The starting design was a nanobody (VHH) with no confidently predicted pose on its target, the UPF0102 protein EV698_0134 from Pseudomonadota. Every gain, loss or lack of effect described here is a computational estimate, as is every structure; none was measured.

Target sequence: MSQTSQDKGAAAEEDALRYLQREGLRLRARNFRIRRGEIDLIMEDSGEIVFVEVRARTPSRFGDGIDSITSAKKRRLIAAAKAWLQRQRNEPMTRFDVIAVTPGSHQVEWIRDAFHADE

Starting nanobody: QVQLVESGGGLVQAGDSLRLSCAASGRTFSRYSYGWFRQALGKEREFVAVITGLLGNAYYTDSVKGRFTISRDNAKNTVYLQMNSLKPEDTAVYYCARLERGAYSYSTSPSDYDYWGQGTQVTVSS

The two are predicted to dock like this:
């Protein structure tokens, strides 16, 4: 009946995964973690590796509902991305995307190339 | 849109060193791999070196391994080619280029690069 925040996060991640798969991306890993970082989804898009952060859409005074990713969160994502890449046999091209999921509606906003490692 | 501007070329003697610089415009520098190519008179443009975006790994053509070092400074949006122990056969116009996005983070083929600088002449006298 009631859901924990983990259950709600898992539902949002599943919505994001289904959306990206419908867009033609292939799942490589999910919930990849190291001591200093984590990545919700790691996808492949025509050979490019896409590191995906899944977030709930947040209401804002401007109506878009998406907050900027903090510098601390970016550092954690980048650290995990580098760790994952170092385990690979090749060195693919990479990007960082954000999926914002509207709670309750399963609506997804896909922000390609949301940030860069040197931001 | 990206512009690439090479500098640091010149006339040197065999055994000398030179450092080439490539200044890149734009906000996406760290996302891309950048390469150096060279073209000697009467020859096709050939791959020299490439440095990858995220991990910063470097790859070289065999004839320059151990003598040339590619590096990048993301804070300055600049790629470098340190050329040591120069030989007359290193004489060429050197071009900086940005790798087009694709499956892999490096390529030795000029056709995979989408932006090119105008080049800088390196001449090594015997």
């Amino acid at each position: 009946m009631s859901q924990t925040s983990q259950d709600k996060g898992a539902a949002a991640e599943e919505d994001a995964l289904r959306y990206l798969q419908r867009e033609g991306l292939r799942l490589r890993a999910r919930n990849f973690r190291i001591r200093r970082g984590e990545i919700d989804l790691i996808m492949e898009d025509s050979g490019e590796i896409v590191f995906v952060e899944v977030r709930a859409r947040t209401p804002s005074r401007f109506g878009d509902g998406i907050d900027s990713i903090t510098s601390a969160k970016k550092r954690r994502l980048i650290a995990a991305a580098k760790a994952w890449l170092q385990r690979q046999r090749n060195e693919p091209m990479t990007r960082f995307d954000v999926i914002a999921v509207t709670p309750g509606s399963h609506q997804v906003e896909w922000i390609r190339d949301a940030f860069h490692a040197d931001e | 849109q990206v512009q690439l501007v090479e500098s640091g070329g010149g006339l040197v003697q065999a055994g000398d060193s030179l450092r080439l610089s490539c200044a890149a415009s734009g906000r996406t520098f760290s996302r891309y791999s950048y390469g150096w190519f060279r073209q000697a008179l009467g020859k096709e443009r050939e791959f020299v070196a490439v440095i990858t975006g995220l991990l910063g790994n470097a790859y070289y053509t065999d004839s320059v391994k151990g003598r040339f070092t590619i590096s990048r400074d993301n804070a300055k949006n600049t790629v470098y080619l340190q050329m040591n122990s120069l030989k007359p056969e290193d004489t060429a116009v050197y071009y900086c280029a940005r790798l087009e996005r694709g499956a892999y983070s490096y390529s030795t083929s000029p056709s995979d690069y989408d932006y090119w600088g105008q080049g800088t002449q390196v001449t090594v006298s015997s």

Residues are numbered sequentially along each chain, without an antibody numbering scheme. Each trial changed the parent, meaning the best nanobody up to that point, and was compared with it.

## Trial 1: position 104

Changing tyrosine 104 to aspartate in CDR3 weakened predicted binding. Neither version had a reliable pose, so contacts could not explain the loss. The starting design remained the parent.

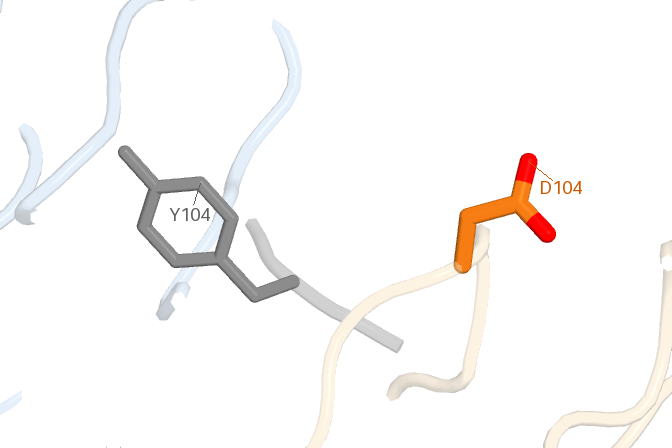
Tyrosine 104 to aspartate, with the old binder laid onto the new pose and no target residue near enough to draw; close-ups show old side chains gray, new ones orange and target residues blue. Dashes in these pictures mark polar contacts in a single prediction; the discussion ignores those that don't recur across predictions.

## Trial 2: position 106

With tyrosine 106 to arginine, also in CDR3, the modelled interface improved. The nanobody now had a credible pose, although Arg106 made no consistent contact with the target, suggesting an indirect effect. The change was kept.

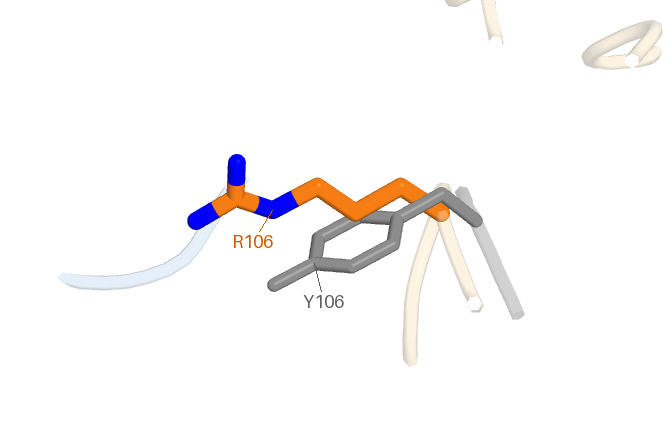
Tyrosine 106 to arginine, with no target residue near enough to draw.

## Trial 3: positions 54 and 55

Leucine 54 to tyrosine and leucine 55 to glutamate, both in CDR2, sent computed binding sharply down. Both leucines had rested against the target's helical Lys82 and Leu85, with Leu55 also reaching Gln86 and Glu91. The variant had no reliable pose and was dropped. A bulky ring and a charge probably suited this nonpolar packing poorly, though their effects could not be separated.

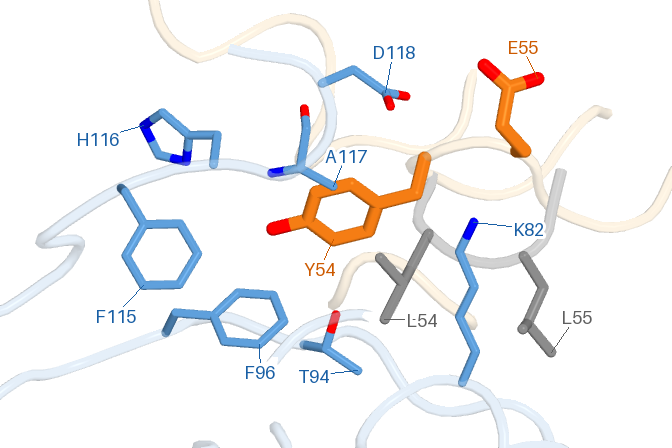
Leucine 54 to tyrosine and leucine 55 to glutamate, laid onto the parent's pose near target Lys82, Thr94 and Phe96.

## Trial 4: position 104

Tyrosine 104 to lysine was predicted to bind better. The tyrosine had lain against target Asn90, whereas the lysine only grazed Met93, and the neighboring binder residue Ser105 gained packing on target Pro92. Removing the ring may have let CDR3 settle differently along this target loop. Lys104 entered the parent.

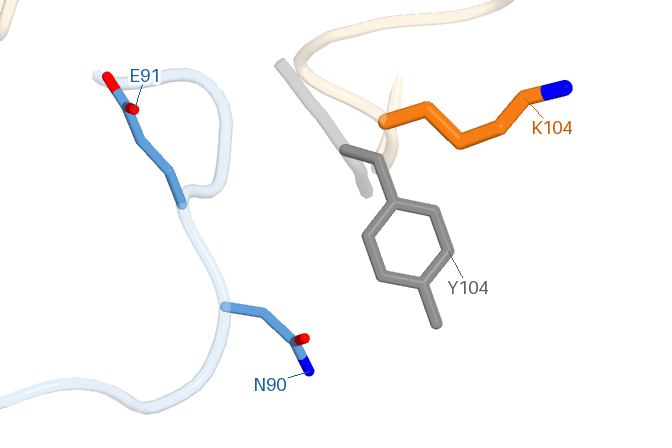
Tyrosine 104 to lysine, beside target Asn90 and Glu91.

## Trial 5: positions 52 and 100

Threonine 52 to asparagine in CDR2, with glutamate 100 to tryptophan in CDR3, made predicted binding much weaker. Thr52 had packed against and hydrogen-bonded to target Glu91, while Glu100 had only brushed Met93. The pose became uncertain, perhaps through loss of that bond or crowding by tryptophan. Neither change was kept.

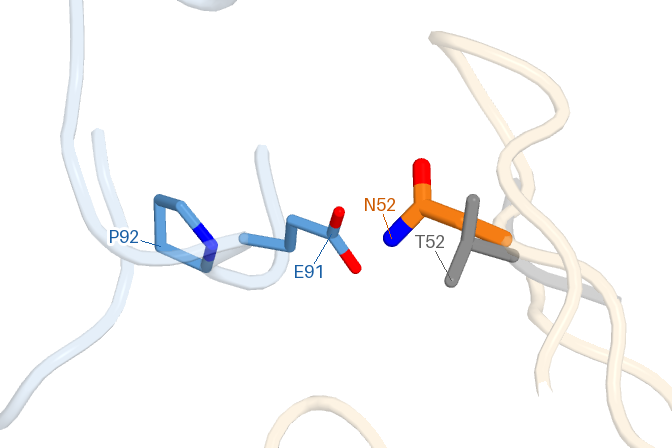
Threonine 52 to asparagine, near target Glu91 and Pro92.

## Trial 6: position 103

Alanine 103 to isoleucine in CDR3 was expected to reduce affinity. Both residues sat against target Gly47, so the larger, branched side chain found no new partner. The contacts did not otherwise account for the decline, and the parent kept alanine.

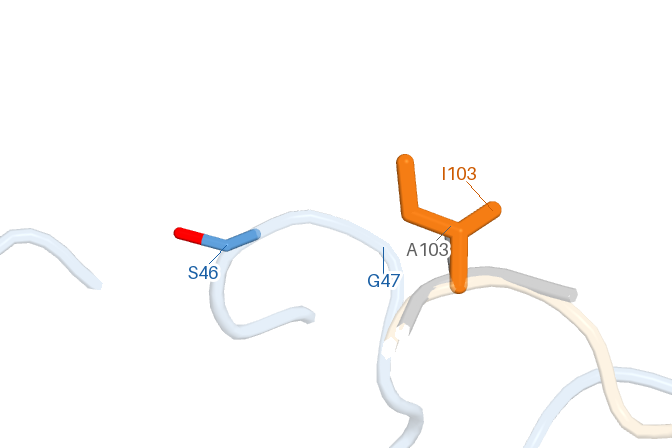
Alanine 103 to isoleucine, beside target Ser46 and Gly47.

## Trial 7: position 54

The modelled interface deteriorated severely with leucine 54 to arginine. Leucine had packed on target Lys82 and Leu85; with arginine, no dependable pose remained. This single change suggested that the site needed a compact hydrophobic side chain, and a positive charge beside Lys82 may have added to the cost. Leu54 stayed.

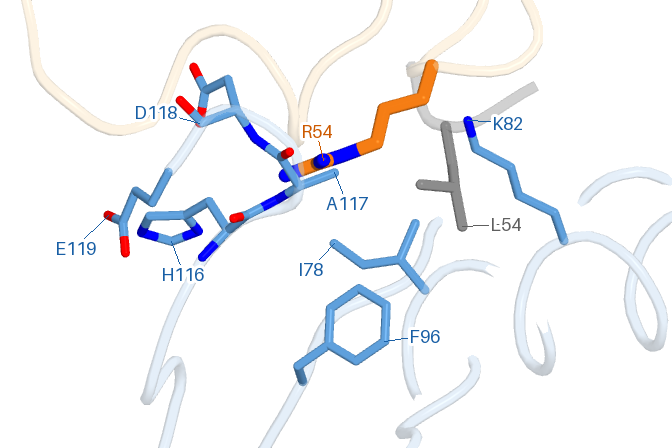
Leucine 54 to arginine, laid onto the parent's pose near target Ile78, Lys82 and Phe96.

## Trial 8: positions 57 and 99

Computed binding went up with asparagine 57 to threonine in CDR2 and leucine 99 to tyrosine in CDR3. Threonine preserved the hydrogen bond to target Glu91, while tyrosine touched Met93 more lightly than leucine had. The binder's Arg27 gained a salt bridge to Glu119, but its Arg101 lost a salt bridge to Glu48, packing on Met93 and a hydrogen bond to the Thr94 backbone. This mixed exchange did not clearly explain the gain. Both changes were carried forward.

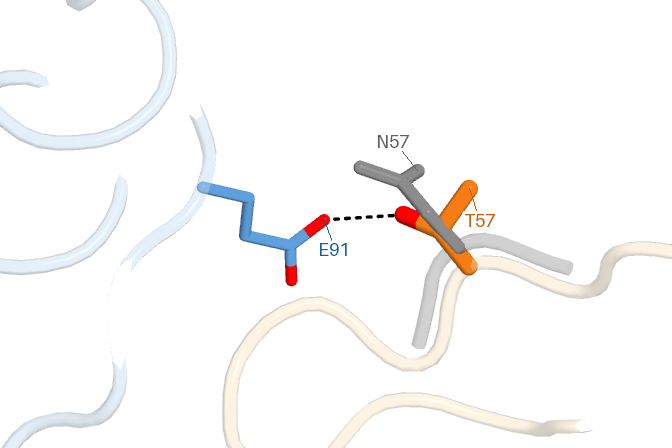
Asparagine 57 to threonine, beside target Glu91.

## Trial 9: positions 99, 103 and 104

Tyrosine 99 to leucine, alanine 103 to glycine and lysine 104 to aspartate together strengthened predicted binding. Where Ala103 had grazed target Gly47 and Pro92, Gly103 formed a backbone-to-backbone hydrogen bond with Met93. Positions 99 and 104 still touched the target only lightly. Binder Ser105 gained packing on Met93, while binder Arg31 lost its packing on Arg95.

A closer backbone fit may have helped, but no one change could be credited. All three were adopted, including the aspartate that had been unfavorable in the starting design.

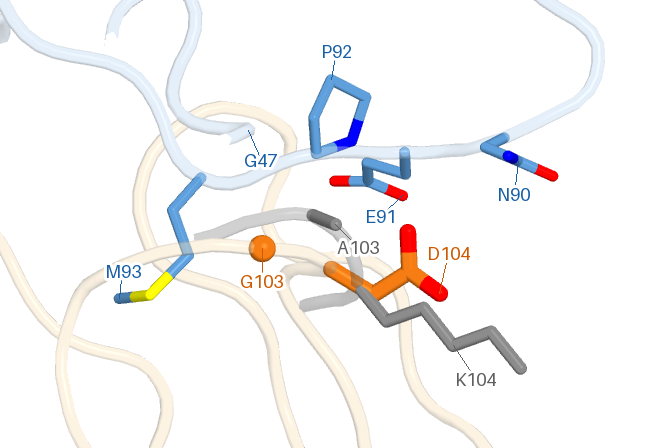
Alanine 103 to glycine and lysine 104 to aspartate, near target Gly47 and Asn90 through Met93.

## Trial 10: position 99

Leucine 99 to asparagine was predicted to bind far worse. Leucine had made only slight contact with target Met93, yet its replacement left no reliable pose. Since tyrosine had been accommodated earlier, a sizeable, largely nonpolar group here may have supported the shape of CDR3. Leucine was retained.

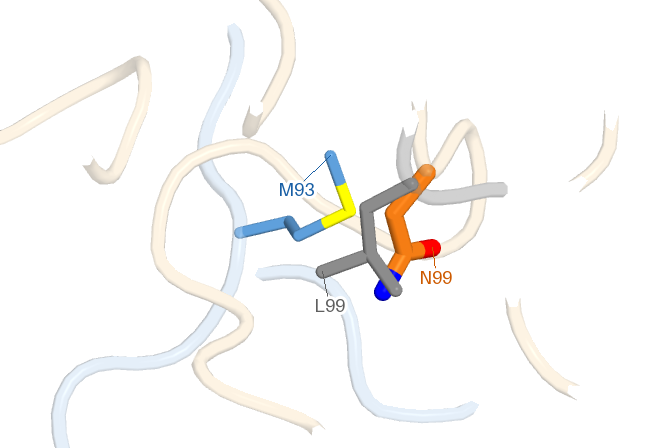
Leucine 99 to asparagine, laid onto the parent's pose beside target Met93.

## Trial 11: positions 31, 33 and 103

Arginine 31 to glycine and serine 33 to phenylalanine in CDR1, plus glycine 103 to valine, lowered computed binding. Arg31 had packed on target Asp113 and His116 and formed a salt bridge with Asp113; glycine merely brushed Met93. Phe33 added packing on Glu91, Pro92 and Met93 where serine had no consistent contact, and Val103 kept the backbone bond to Met93.

Binder Leu55 gained a backbone hydrogen bond to Glu91, but Thr57 lost its bond to that residue, and Ser105 came off Pro92 and Met93. The losses apparently outweighed the additions, and the set was discarded.

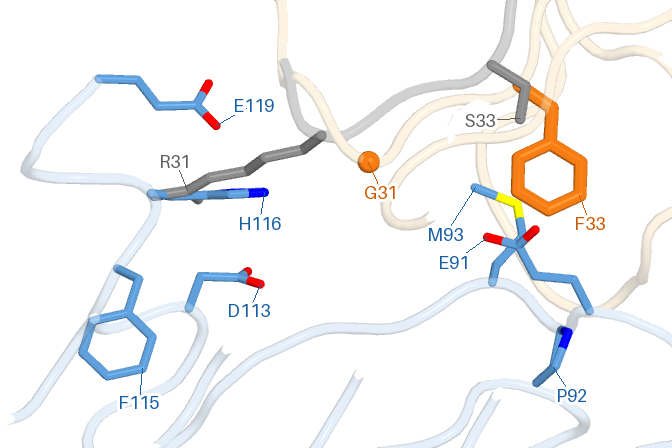
Arginine 31 to glycine and serine 33 to phenylalanine, near target Glu91, Pro92, Met93, Asp113 and His116.

## Trial 12: position 114

Aspartate 114 to glycine, late in CDR3, was expected to enhance affinity. Neither residue contacted the target consistently, but binder Arg31 regained its packing on Arg95. Added loop flexibility or the removal of a negative charge might have acted indirectly. This variant became the parent.

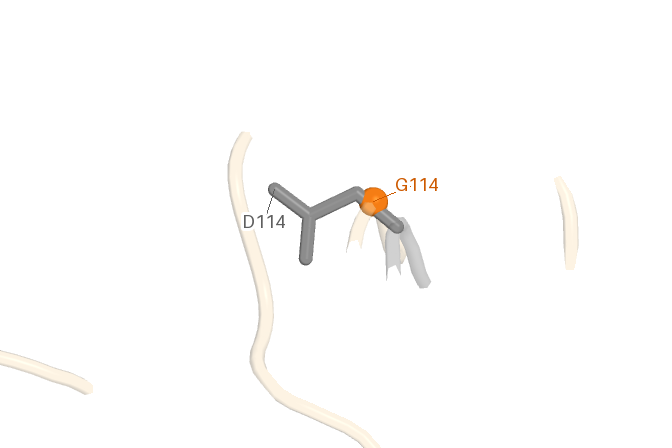
Aspartate 114 to glycine, with no target residue near enough to draw.

## Trial 13: position 32

Tyrosine 32 to phenylalanine in CDR1 left predicted binding essentially unchanged. Both rings lay against target Met93, suggesting that the hydroxyl mattered little. The parent kept tyrosine.

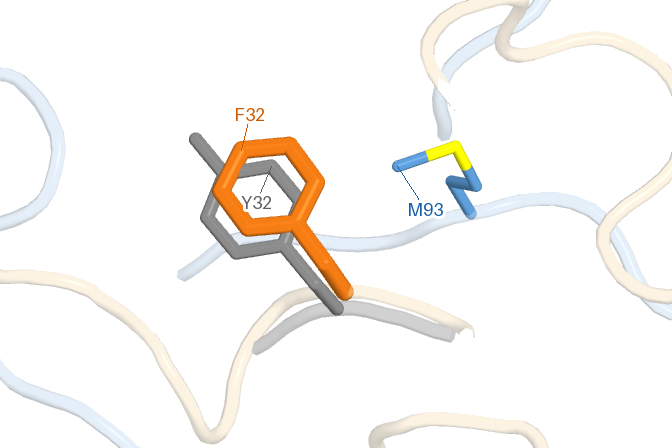
Tyrosine 32 to phenylalanine, beside target Met93.

## Trial 14: positions 28 and 105

With threonine 28 to tyrosine in CDR1 and serine 105 to glycine in CDR3, the modelled interface improved. Thr28 had packed on target His116 alone, while the larger ring covered Asp113 too. Gly105 kept the backbone-to-backbone bond with Glu91 but gave up serine's side-chain bond to that backbone and its packing on Met93. Binder Ser30 also lost a hydrogen bond to the Ala117 backbone. The broader aromatic contact may have compensated, though neither change was tested alone. Both were kept.

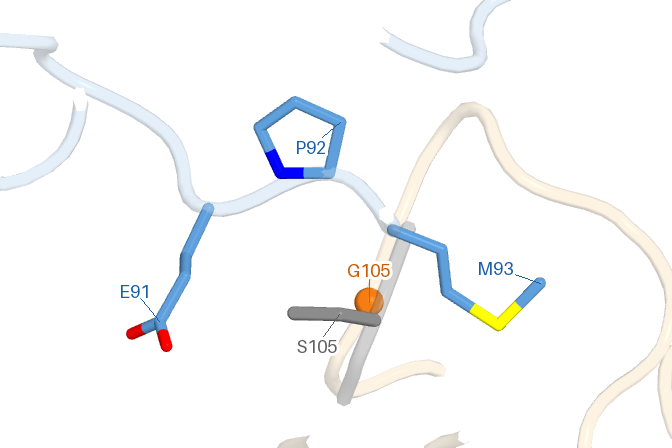
Serine 105 to glycine, beside target Glu91, Pro92 and Met93.

## Trial 15: position 29

Computed binding held about level after phenylalanine 29 to histidine in CDR1. Phenylalanine had no consistent target contact; histidine grazed Asp118, and binder Ser30 recovered its bond to the Ala117 backbone. These additions brought no clear benefit, so the parent stood.

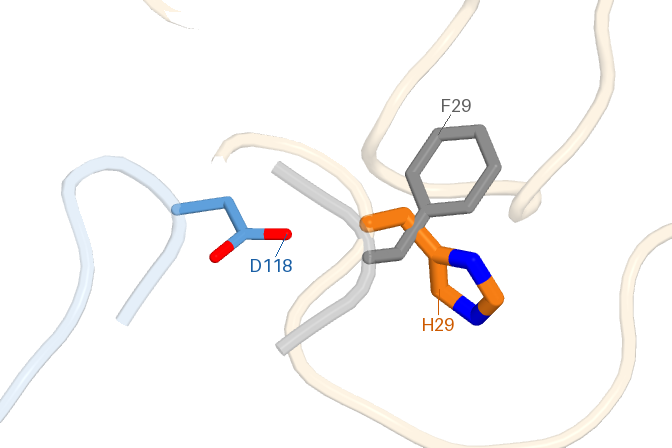
Phenylalanine 29 to histidine, near target Asp118.

## Trial 16: positions 30, 32 and 54

Serine 30 to asparagine, tyrosine 32 to proline and leucine 54 to aspartate were expected to reduce affinity greatly. Ser30 had hydrogen-bonded to target Asp118, Tyr32 had packed on Met93, and Leu54 had nestled among Ala81, Lys82, Leu85 and Phe96. The variant could not be placed reliably and was set aside. A charge in that hydrophobic site was a likely cause, though proline could also have distorted CDR1.

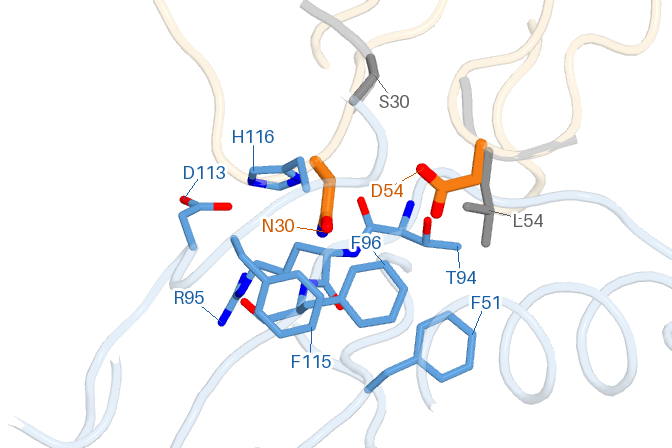
Leucine 54 to aspartate and serine 30 to asparagine, laid onto the parent's pose near target Phe51, Arg95, Phe96 and His116.

## Trial 17: positions 29 and 32

Phenylalanine 29 to tyrosine with tyrosine 32 to phenylalanine made little difference to predicted binding. Tyr29 gained packing on target His116, Phe32 stayed on Met93, and binder Arg31 no longer had the like charge of Arg95 close by. These seemingly favorable shifts gave no net advantage, and neither change was adopted.

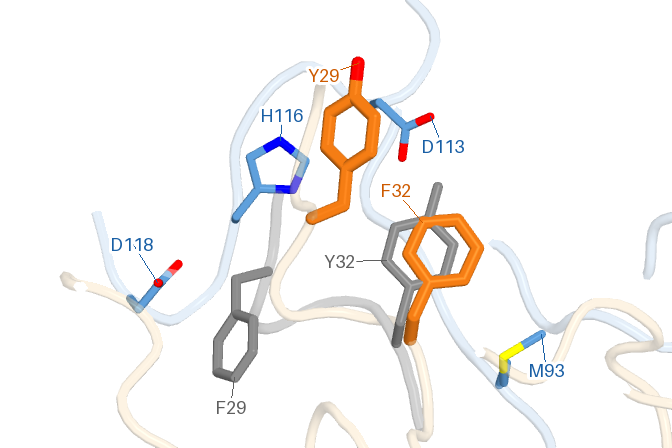
Tyrosine 32 to phenylalanine and phenylalanine 29 to tyrosine, near target Met93, Asp113, His116 and Asp118.

## The final design

The best design came from trial 14. It had a confidently modelled interface and was predicted to bind far better than the start, from which it differed by Tyr28, Thr57, Gly103, Asp104, Gly105, Arg106 and Gly114.

Final nanobody: QVQLVESGGGLVQAGDSLRLSCAASGRYFSRYSYGWFRQALGKEREFVAVITGLLGTAYYTDSVKGRFTISRDNAKNTVYLQMNSLKPEDTAVYYCARLERGGDGRSTSPSDYGYWGQGTQVTVSS

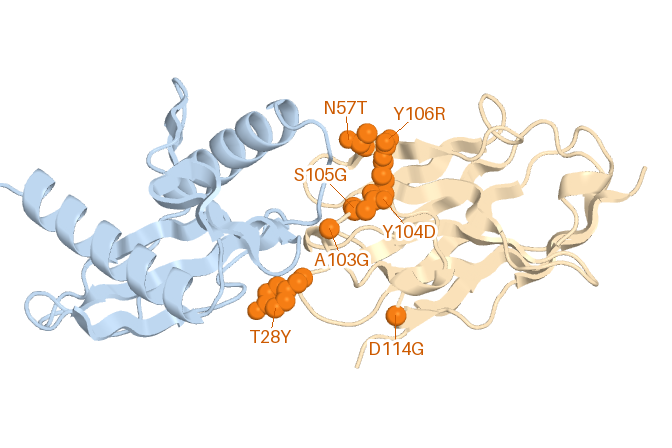
The final complex, with the target pale blue, the binder pale orange and side chains differing from the start as orange spheres.

## What the target wants

The predictions favored compact hydrophobic side chains at binder positions 54 and 55, where leucines covered the target's helix from Ala81 to Gln86 and reached Phe96. Target Glu91 was served by hydrogen-bond donors, the hydroxyls of Thr52, Thr57 and Tyr59. Target Met93 took nonpolar packing from Leu99 and an aromatic ring at 32, either tyrosine or phenylalanine. Binder Gly102 and Gly105 made backbone bonds to Met93 and Glu91, respectively.

In CDR1, the favored arrangement put Arg31 in salt bridges with target Glu48 and Asp113, the Tyr28 ring on Asp113 and His116, and the Ser30 hydroxyl on Asp118. Arg106 and Gly114 each improved predicted binding without steady target contact.

The models argued against charge at 54, asparagine at 99 and isoleucine at 103. Replacing Thr52, Leu55 or Arg31 also looked risky, although each was changed only alongside other residues. Extra contacts from position 29 offered no predicted gain.